# Designing a minibinder against carboxymuconolactone decarboxylase

The binder covered a mostly helical surface of carboxymuconolactone decarboxylase, where small side chains and a tryptophan lay between acidic residues and a cluster of arginines. All structures, and the direction of every change in binding, were computed predictions that no measurement confirmed.

Target sequence: MTRRSRDFSTPNVNALRVDAAAMSEETENPIDPEELPSTAGEFAVEYPDVWDRYADLGEVCAASGPIDGETKRLVKLALAVAAQSEGAVHSHVRRARDEGVPPETLRHVAVLSIPTIGFPQAMAALSWIDDLVDEGDDTGSGARE

Starting binder, 87 residues: GLTLGEQQRIIARIIIAAERFLERRRRGEGSREERREVVREIRRLLEESGISESIQEELREYLRDDDNDDLLKELANILFYDMLMNN

Folding the sequences together gives this model.
Amino acid sequence: MTRRSRDFSTPNVNALRVDAAAMSEETENPIDPEELPSTAGEFAVEYPDVWDRYADLGEVCAASGPIDGETKRLVKLALAVAAQSEGAVHSHVRRARDEGVPPETLRHVAVLSIPTIGFPQAMAALSWIDDLVDEGDDTGSGARE
Amino acid sequence: GLTLGEQQRIIARIIIAAERFLERRRRGEGSREERREVVREIRRLLEESGISESIQEELREYLRDDDNDDLLKELANILFYDMLMNN
């Protein structure tokens, strides 16, 4: 019982000249978690006013107190660790790396989380951090061992 | 410059472009020429978005060449979380 055929008949998605017309071969799972990025993207385009208020909320939260810079980045990384979201951890590690935060500081966030979220969960987060700090371009290119 | 919402909507357009092409690929469709057109548009949108040059450079590695749909999917996932975490 295979469902395929996902026609993009959403007229409000007017972003691209790339039309995805062609034959189709479908997945076996009609509800696919990998569709979340596309769903969020379409939502932001179709409901821009709601999306703008969500973006505004983030900016207001960031501006409402004295936490900024590296401290803010580490707090947000810690929240992503606690939420056990690999994508969120990766996102904040990328931003931290771009902001010059040292790899050992980022790894320490996962270590600090051990007594709060548990050892297996902290090790998962450490692995996600190491995905990106070990992929650096220099001597840290993932071969610490 | 762009407001955060404006930047995020450009990022959303990139995600949509990538995911639409990947859906065609899952159906056994999508030519090499179509992939090149999608990649060209994504590069343009990345520059327009104002996301940091360091992150843009990293993402360009996911756009190199060819028939590696996994790299394009990873690019979409990276941008999805970037769009959400700026809040």

Helix 1 of the binder lay along the target from P37 to E59. Helix 3 met target R94, R97 and D98, while helix 4 reached both regions. Below, residues belong to the binder unless marked as the target's, and each variant is compared with its parent, the best design up to that point.

## 1. E41S and A76I

E41S in helix 2 with A76I in helix 4 was predicted to impair binding. Position 41 had no lasting target contact in either form. A76 had grazed target P37, whereas the larger isoleucine held no contact, and the binder shifted, losing the packing of S54 against target D98. Isoleucine may have fitted poorly here. The starting design remained the parent.

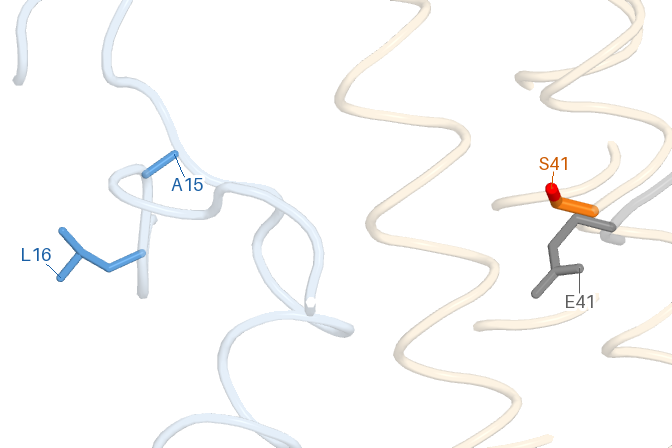
E41S with target A15 and L16, showing the old side chain in gray, the new one in orange and target residues in blue. The close-ups each come from a single predicted structure, whose polar contacts are dashed; only those that persist from model to model count as bonds in the text.

## 2. E58L and N86Y

The predicted effect of E58L with N86Y was strongly negative. E58 in helix 3 had formed salt bridges with target R94 and R97, and N86 in the terminal loop had hydrogen-bonded to target R95. The variant could not be placed reliably. Leucine cannot pair with a charge and tyrosine is much bulkier than asparagine, so either may have disrupted the hold on these arginines.

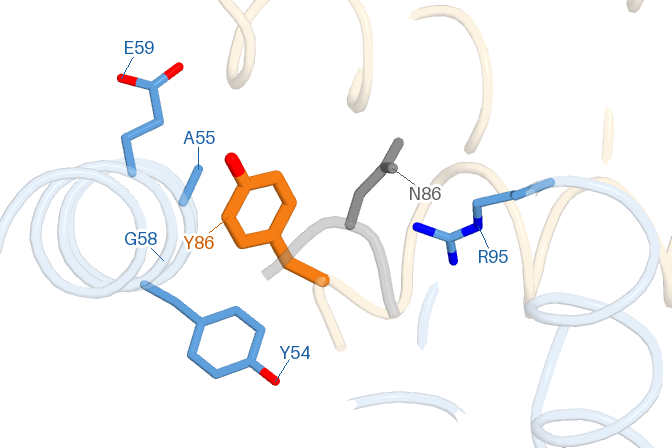
N86Y with target Y54, A55, G58, E59 and R95.

## 3. R20L and R24M

With R20L and R24M in helix 1, the design was far less likely to bind, by the model. Neither arginine had a steady target partner, yet no dependable binding arrangement emerged. The contacts did not explain this, although exchanging two charges for greasy side chains could have affected the binder's own fold.

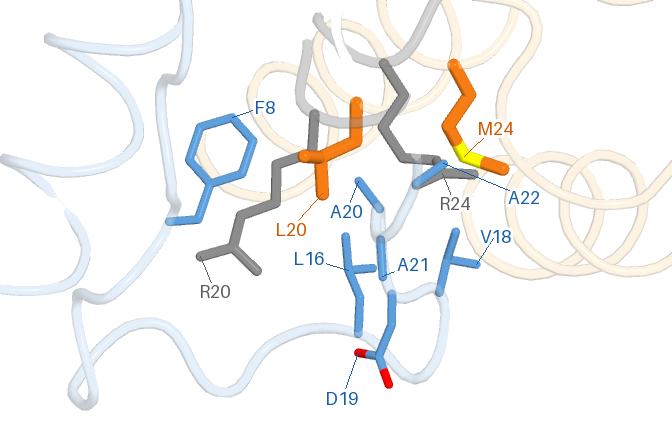
R20L and R24M, overlaid on the parent's pose, with target F8, L16 and V18 through A22.

## 4. R9W and V38F

R9W with V38F was predicted to impair binding severely. R9 in helix 1 had rested against target P48 and formed a salt bridge with target D52, while V38 in helix 2 had no regular contact. The variant's placement was uncertain. Tryptophan cannot replace that charge pair, which may explain the loss, though added bulk in helix 2 could also have contributed.

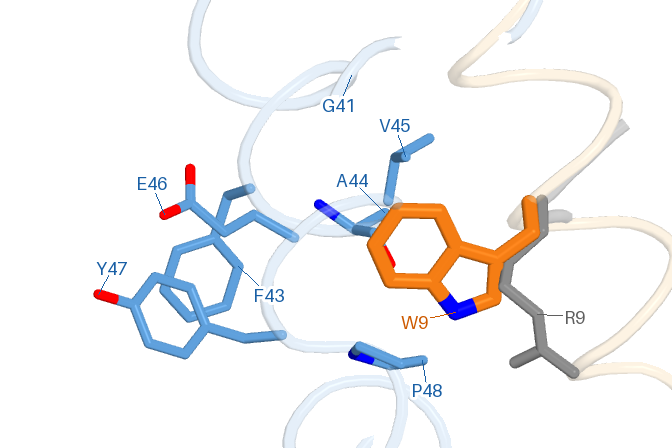
R9W, overlaid on the parent's pose, with target G41 and F43 through P48.

## 5. E19D and L71D

E19D with L71D was predicted to improve binding, and this variant became the parent. In helix 1, the shorter aspartate kept the contact with target S38 but sat near the like charge of target E42. Position 71 in helix 4 engaged no target residue steadily before or after. The binder shifted, and S54 stopped packing against target D98. None of this accounted for the gain.

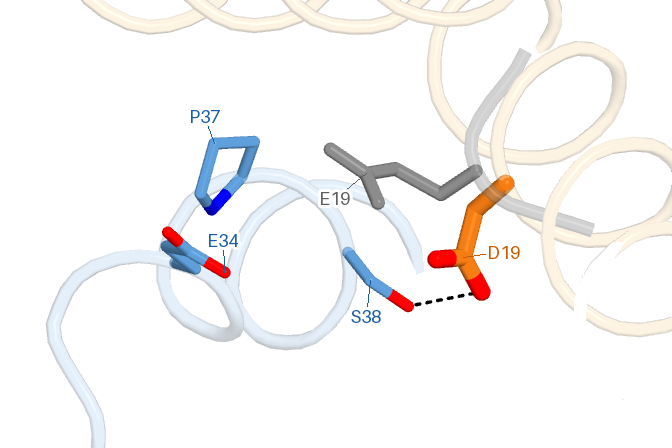
E19D with target E34, P37 and S38.

## 6. L4R and A12R

For L4R and A12R, both in helix 1, the predicted effect was strongly negative. L4 had touched target A55 and E59; arginine kept only the latter, adding a salt bridge. A12 had sat against target G41, whereas R12 reached target A44, P48 and W51. The binder moved, and Q8 lost its hold on target W51. Glycine lets a neighboring helix approach closely, so a long side chain opposite it probably disturbed that fit.

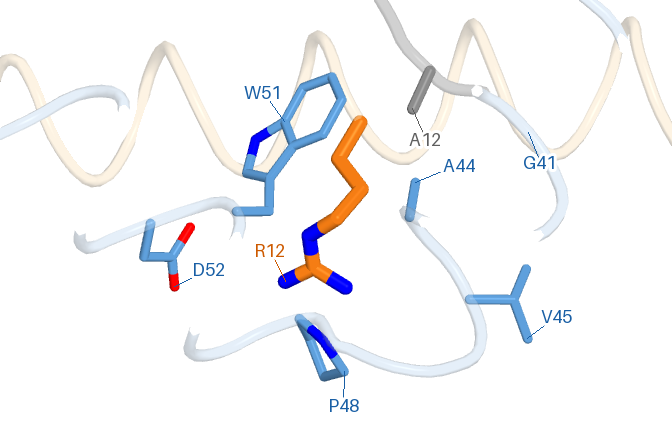
A12R with target G41, A44, V45, P48, W51 and D52.

## 7. A12M and I55V

A12M with I55V made binding much less likely, by the model. A12 had faced target G41, and I55 in helix 3 had only brushed target R94 and R95. No trustworthy placement was found. Methionine may have been too long for the space opposite the glycine, although its effect was not separated from that of I55V.

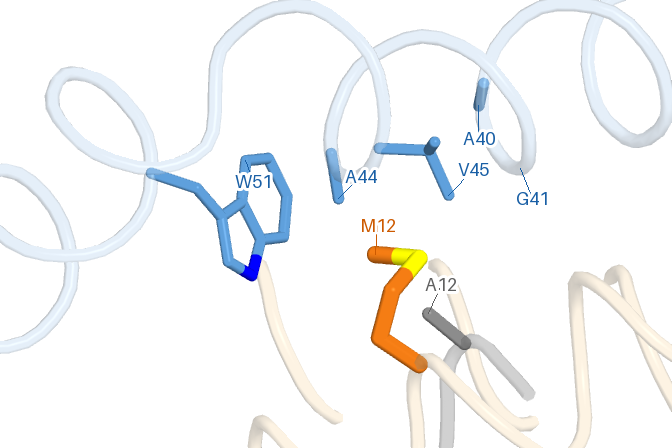
A12M with target A40, G41, A44, V45 and W51.

## 8. A12V and I78Y

A12V and I78Y together were predicted to impair binding greatly. In the parent, A12 met target G41 and I78 in helix 4 lay against target R94; the variant had no well-defined position. Even valine's branched side chain may have crowded the glycine, or tyrosine may have been too large beside the arginine.

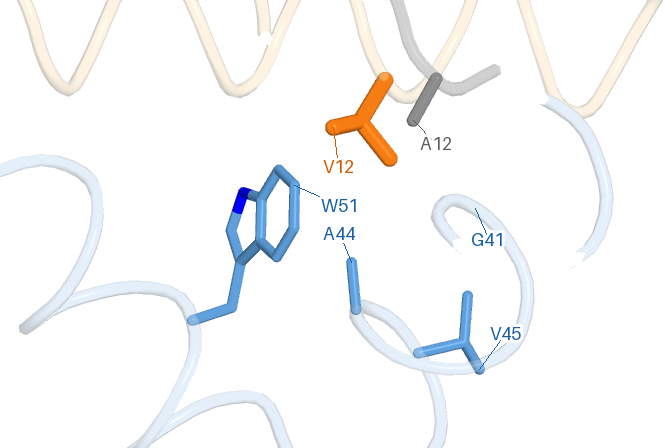
A12V with target G41, A44, V45 and W51.

## 9. A76G and I78F

The helix 4 mutations A76G and I78F had a negative predicted effect. G76 still grazed target P37, and F78 still lay against target R94. However, S52 lost its hydrogen bond to target D98, and M83 lost contact with target A40. Glycine may have loosened the helix, or the aromatic ring may have altered its seating.

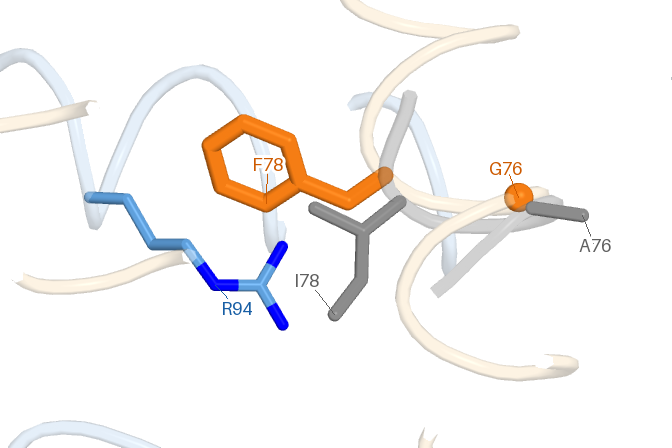
I78F and A76G with target R94.

## 10. I15S and L84P

The variant carrying I15S and L84P was far less likely to bind, by the model. I15 in helix 1 had covered target P37, and L84 in helix 4 had leaned on target W51. The complex could no longer be modelled with confidence. Serine offers little nonpolar surface and proline interrupts helical hydrogen bonding, so both were plausible causes.

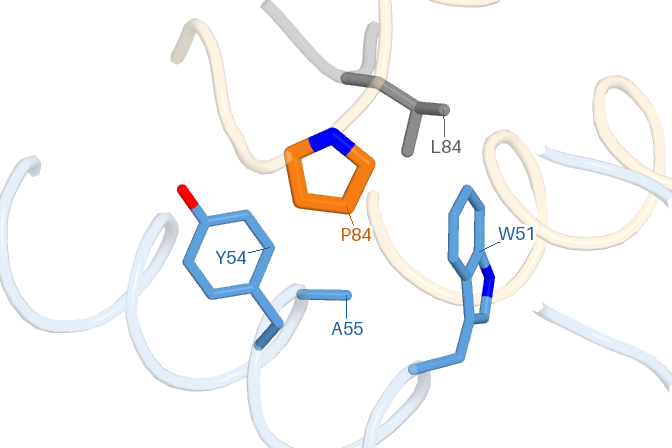
L84P with target W51, Y54 and A55.

## 11. E6F and Q8E

E6F with Q8E, in helix 1, was predicted to impair binding sharply. E6 had only skimmed target D52, but Q8 had both packed against and hydrogen-bonded to target W51. The variant found no reliable placement. Glutamate keeps glutamine's shape but adds charge and removes a hydrogen-bond donor, which may have suited this site poorly. A role for E6F could not be excluded.

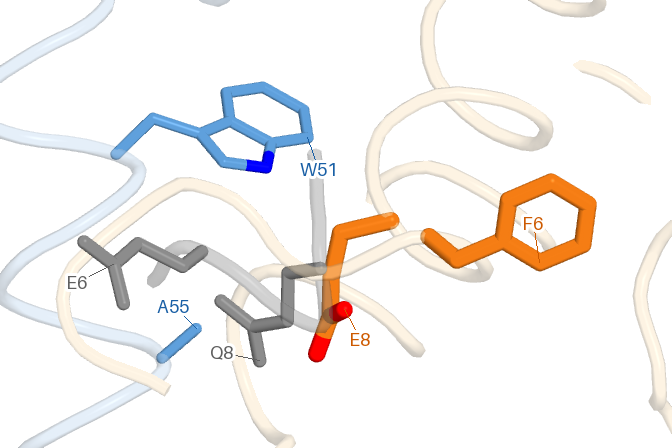
Q8E and E6F with target W51 and A55.

## 12. Q8R and I16V

Q8R and I16V had a large negative predicted effect. R8 left target W51 for target A55, hydrogen-bonding to its backbone. Farther along helix 1, the smaller V16 kept target G41 and V45 but no longer reached target E42. As the binder shifted, I15 lost target P37 and F80 lost target L36. The new hydrogen bonds, including one from Y81 to target S91, apparently could not offset the lost packing.

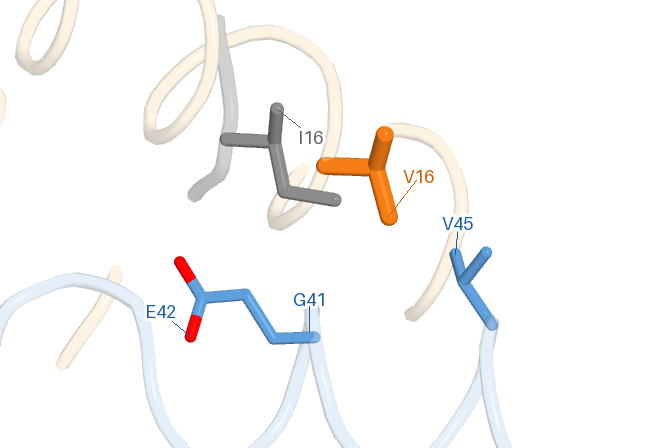
I16V with target G41, E42 and V45.

## 13. D19E and L84I

The predicted effect of D19E with L84I was positive, making this variant the parent. Restoring glutamate kept the contact with target S38 and removed the close approach to target E42, possibly easing repulsion. Position 84 exchanged packing against target W51 for a backbone hydrogen bond to target Y54. K73 also regained a hydrogen bond to the backbone of target E34, and N86 met target Y54. Either mutation could have supplied the gain; L71D was retained.

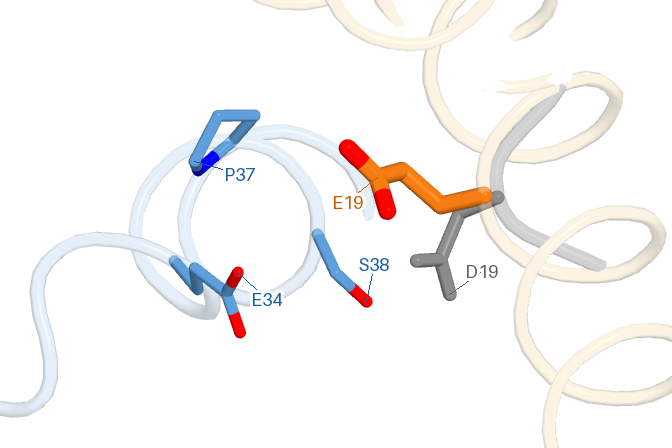
D19E with target E34, P37 and S38.

## 14. I51L and E74K

I51L with E74K left predicted binding essentially unchanged. I51, in the loop before helix 3, had no steady contact, whereas leucine lightly touched target R95. Position 74 in helix 4 had no regular partner with either charge. N87 gained a backbone hydrogen bond to target K76, but D82 and N86 lost hydrogen bonds to target R95 and Y54, respectively. These changes may have cancelled, and the parent was kept.

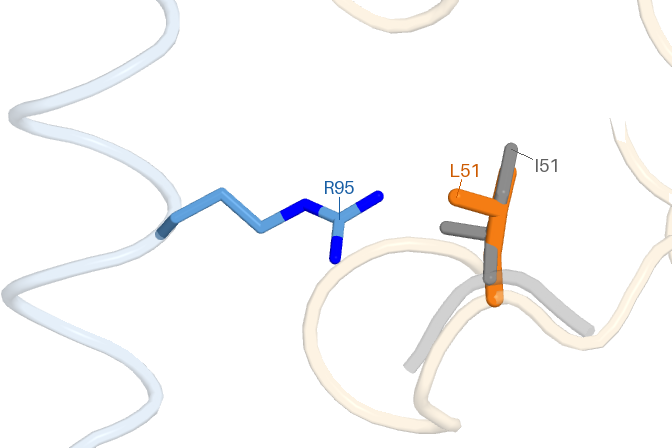
I51L with target R95.

## 15. E58T and K73A

E58T and K73A were predicted to impair binding severely. Threonine lost the salt bridges to target R94 and R97, and alanine in helix 4 lost the hydrogen bond to the backbone of target E34. The binder moved, drawing I15 and F80 off target P37. The two long, charged side chains had probably helped anchor separate parts of the interface.

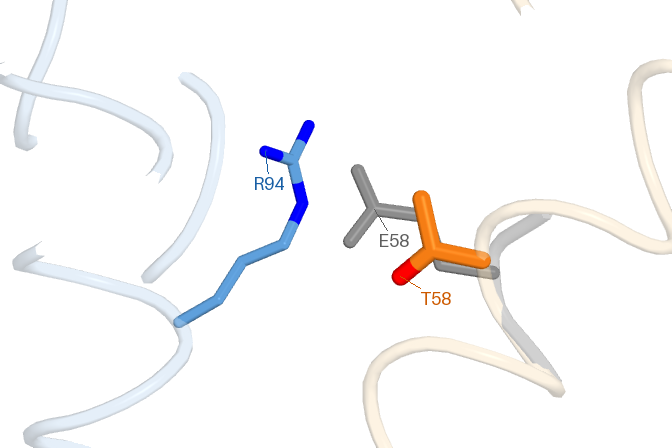
E58T with target R94, the parent binder overlaid on the new pose.

## 16. I16F and K73N

With I16F and K73N, binding became much less likely, by the model. F16 kept target E42 but traded target G41 and V45 for target M23, and the shorter N73 no longer reached target E34. In the shifted complex, L4, R9 and A12 all lost packing. The ring may have displaced helix 1, compounding the loss of the lysine's hydrogen bond.

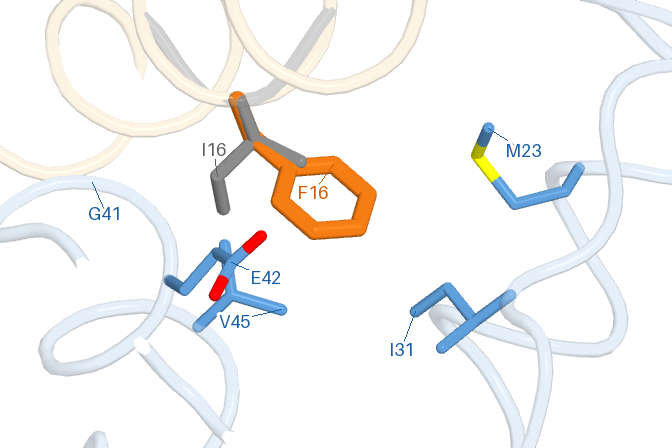
I16F with target M23, I31, G41, E42 and V45, the parent binder overlaid on the new pose.

## 17. E58L and N77L

For E58L with N77L, the predicted effect was strongly negative. L58 only brushed target R94, and the salt bridges to target R94 and R97 disappeared. In helix 4, L77 turned a glancing contact with target P37 into real packing, but K73, I84 and N86 lost hydrogen bonds. The added nonpolar contact seemed a poor substitute for these polar ones.

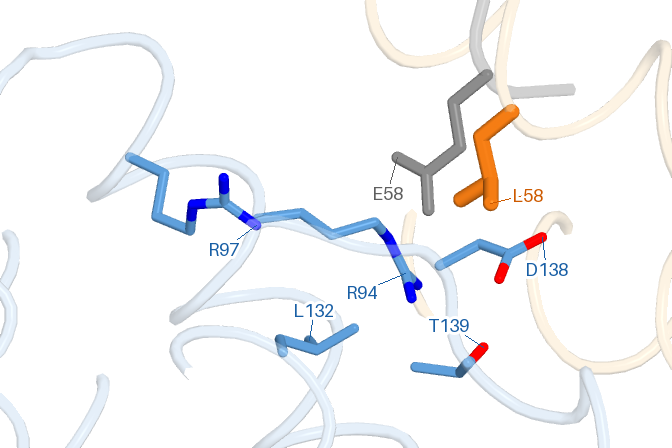
E58L with target R94, R97, L132, D138 and T139.

## 18. E6R and N77D

E6R with N77D was predicted to impair binding greatly. E6 had lightly touched target D52, yet arginine formed no stable pair with it. D77 lost the asparagine's slight contact with target P37, while I15 also left that proline and K73 lost its bond to target E34. An added negative charge near this acidic stretch of the target may have been unfavorable.

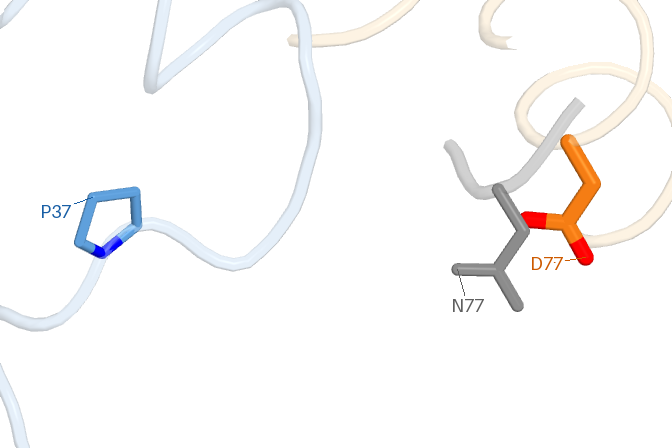
N77D with target P37.

## 19. R43N and I51L

R43N with I51L made the design more likely to bind, by the model, and both mutations were kept. Position 43 in helix 2 had no lasting contact in either form, and L51 again grazed target R95. R9 gained packing against target W51 and I55 against target D98, while I84 lost its bond to target Y54 and M85 left target H92. Because I51L had been neutral alongside E74K, the accompanying mutation seemed to matter, but the contacts did not show why.

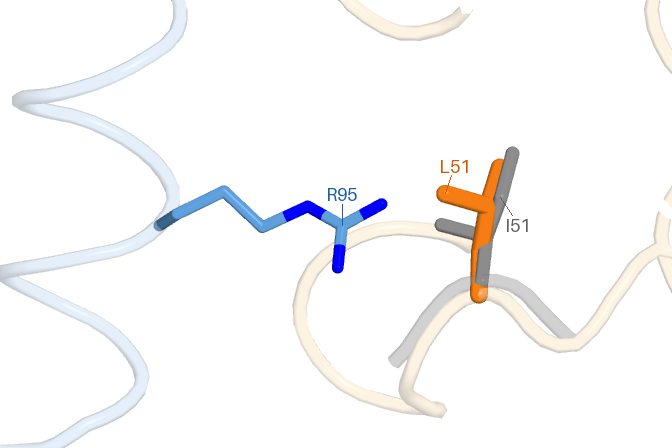
I51L with target R95.

## The final design

Variant 19 was the best overall and was predicted to bind far better than the starting design.

Final sequence: GLTLGEQQRIIARIIIAAERFLERRRRGEGSREERREVVREINRLLEESGLSESIQEELREYLRDDDNDDDLKELANILFYDMIMNN

It carried R43N, I51L, L71D and L84I. None of these side chains made a substantial target contact in the final complex, so any benefit was probably indirect.

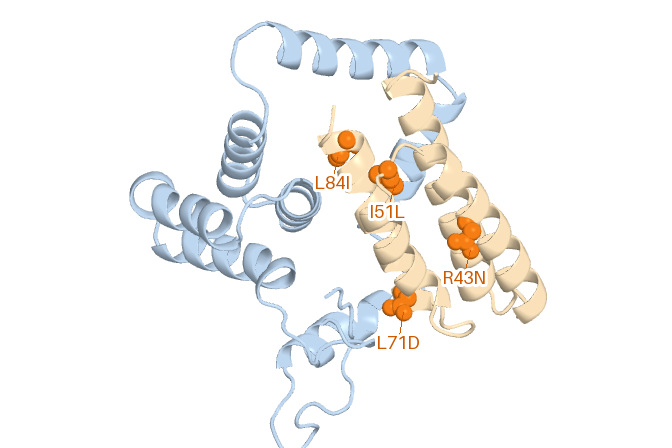
The final complex, with the target in pale blue, the binder in pale orange and side chains that differ from the start as orange spheres.

## What this target wants from a binder

Along helix 1, the predictions favored a close fit: a small alanine at position 12 opposite target G41, isoleucines at 15 and 16 against target P37 and V45, and leucine at 4 against target A55. They also favored a neutral glutamine at 8 for target W51 and an arginine at 9 to pair with target D52.

At the arginine cluster, they favored glutamate at 58, bridging target R94 and R97, with an aliphatic isoleucine at 78 nearby. Elsewhere, a long lysine at 73 reached the backbone of target E34. D82 paired with target R95, S52 and N86 supplied hydrogen bonds, and F80, Y81, M83 and M85 provided nonpolar packing, although of these only N86 was ever mutated.

The predictions disfavored variants that enlarged position 12, removed the charge at 9, 58 or 73, put a charge at 8, placed a ring at 16 or 78, or introduced glycine or proline into helix 4. Since mutations always came in pairs, these preferences remained inferences, best supported at positions 12 and 58, where different substitutions gave the same result.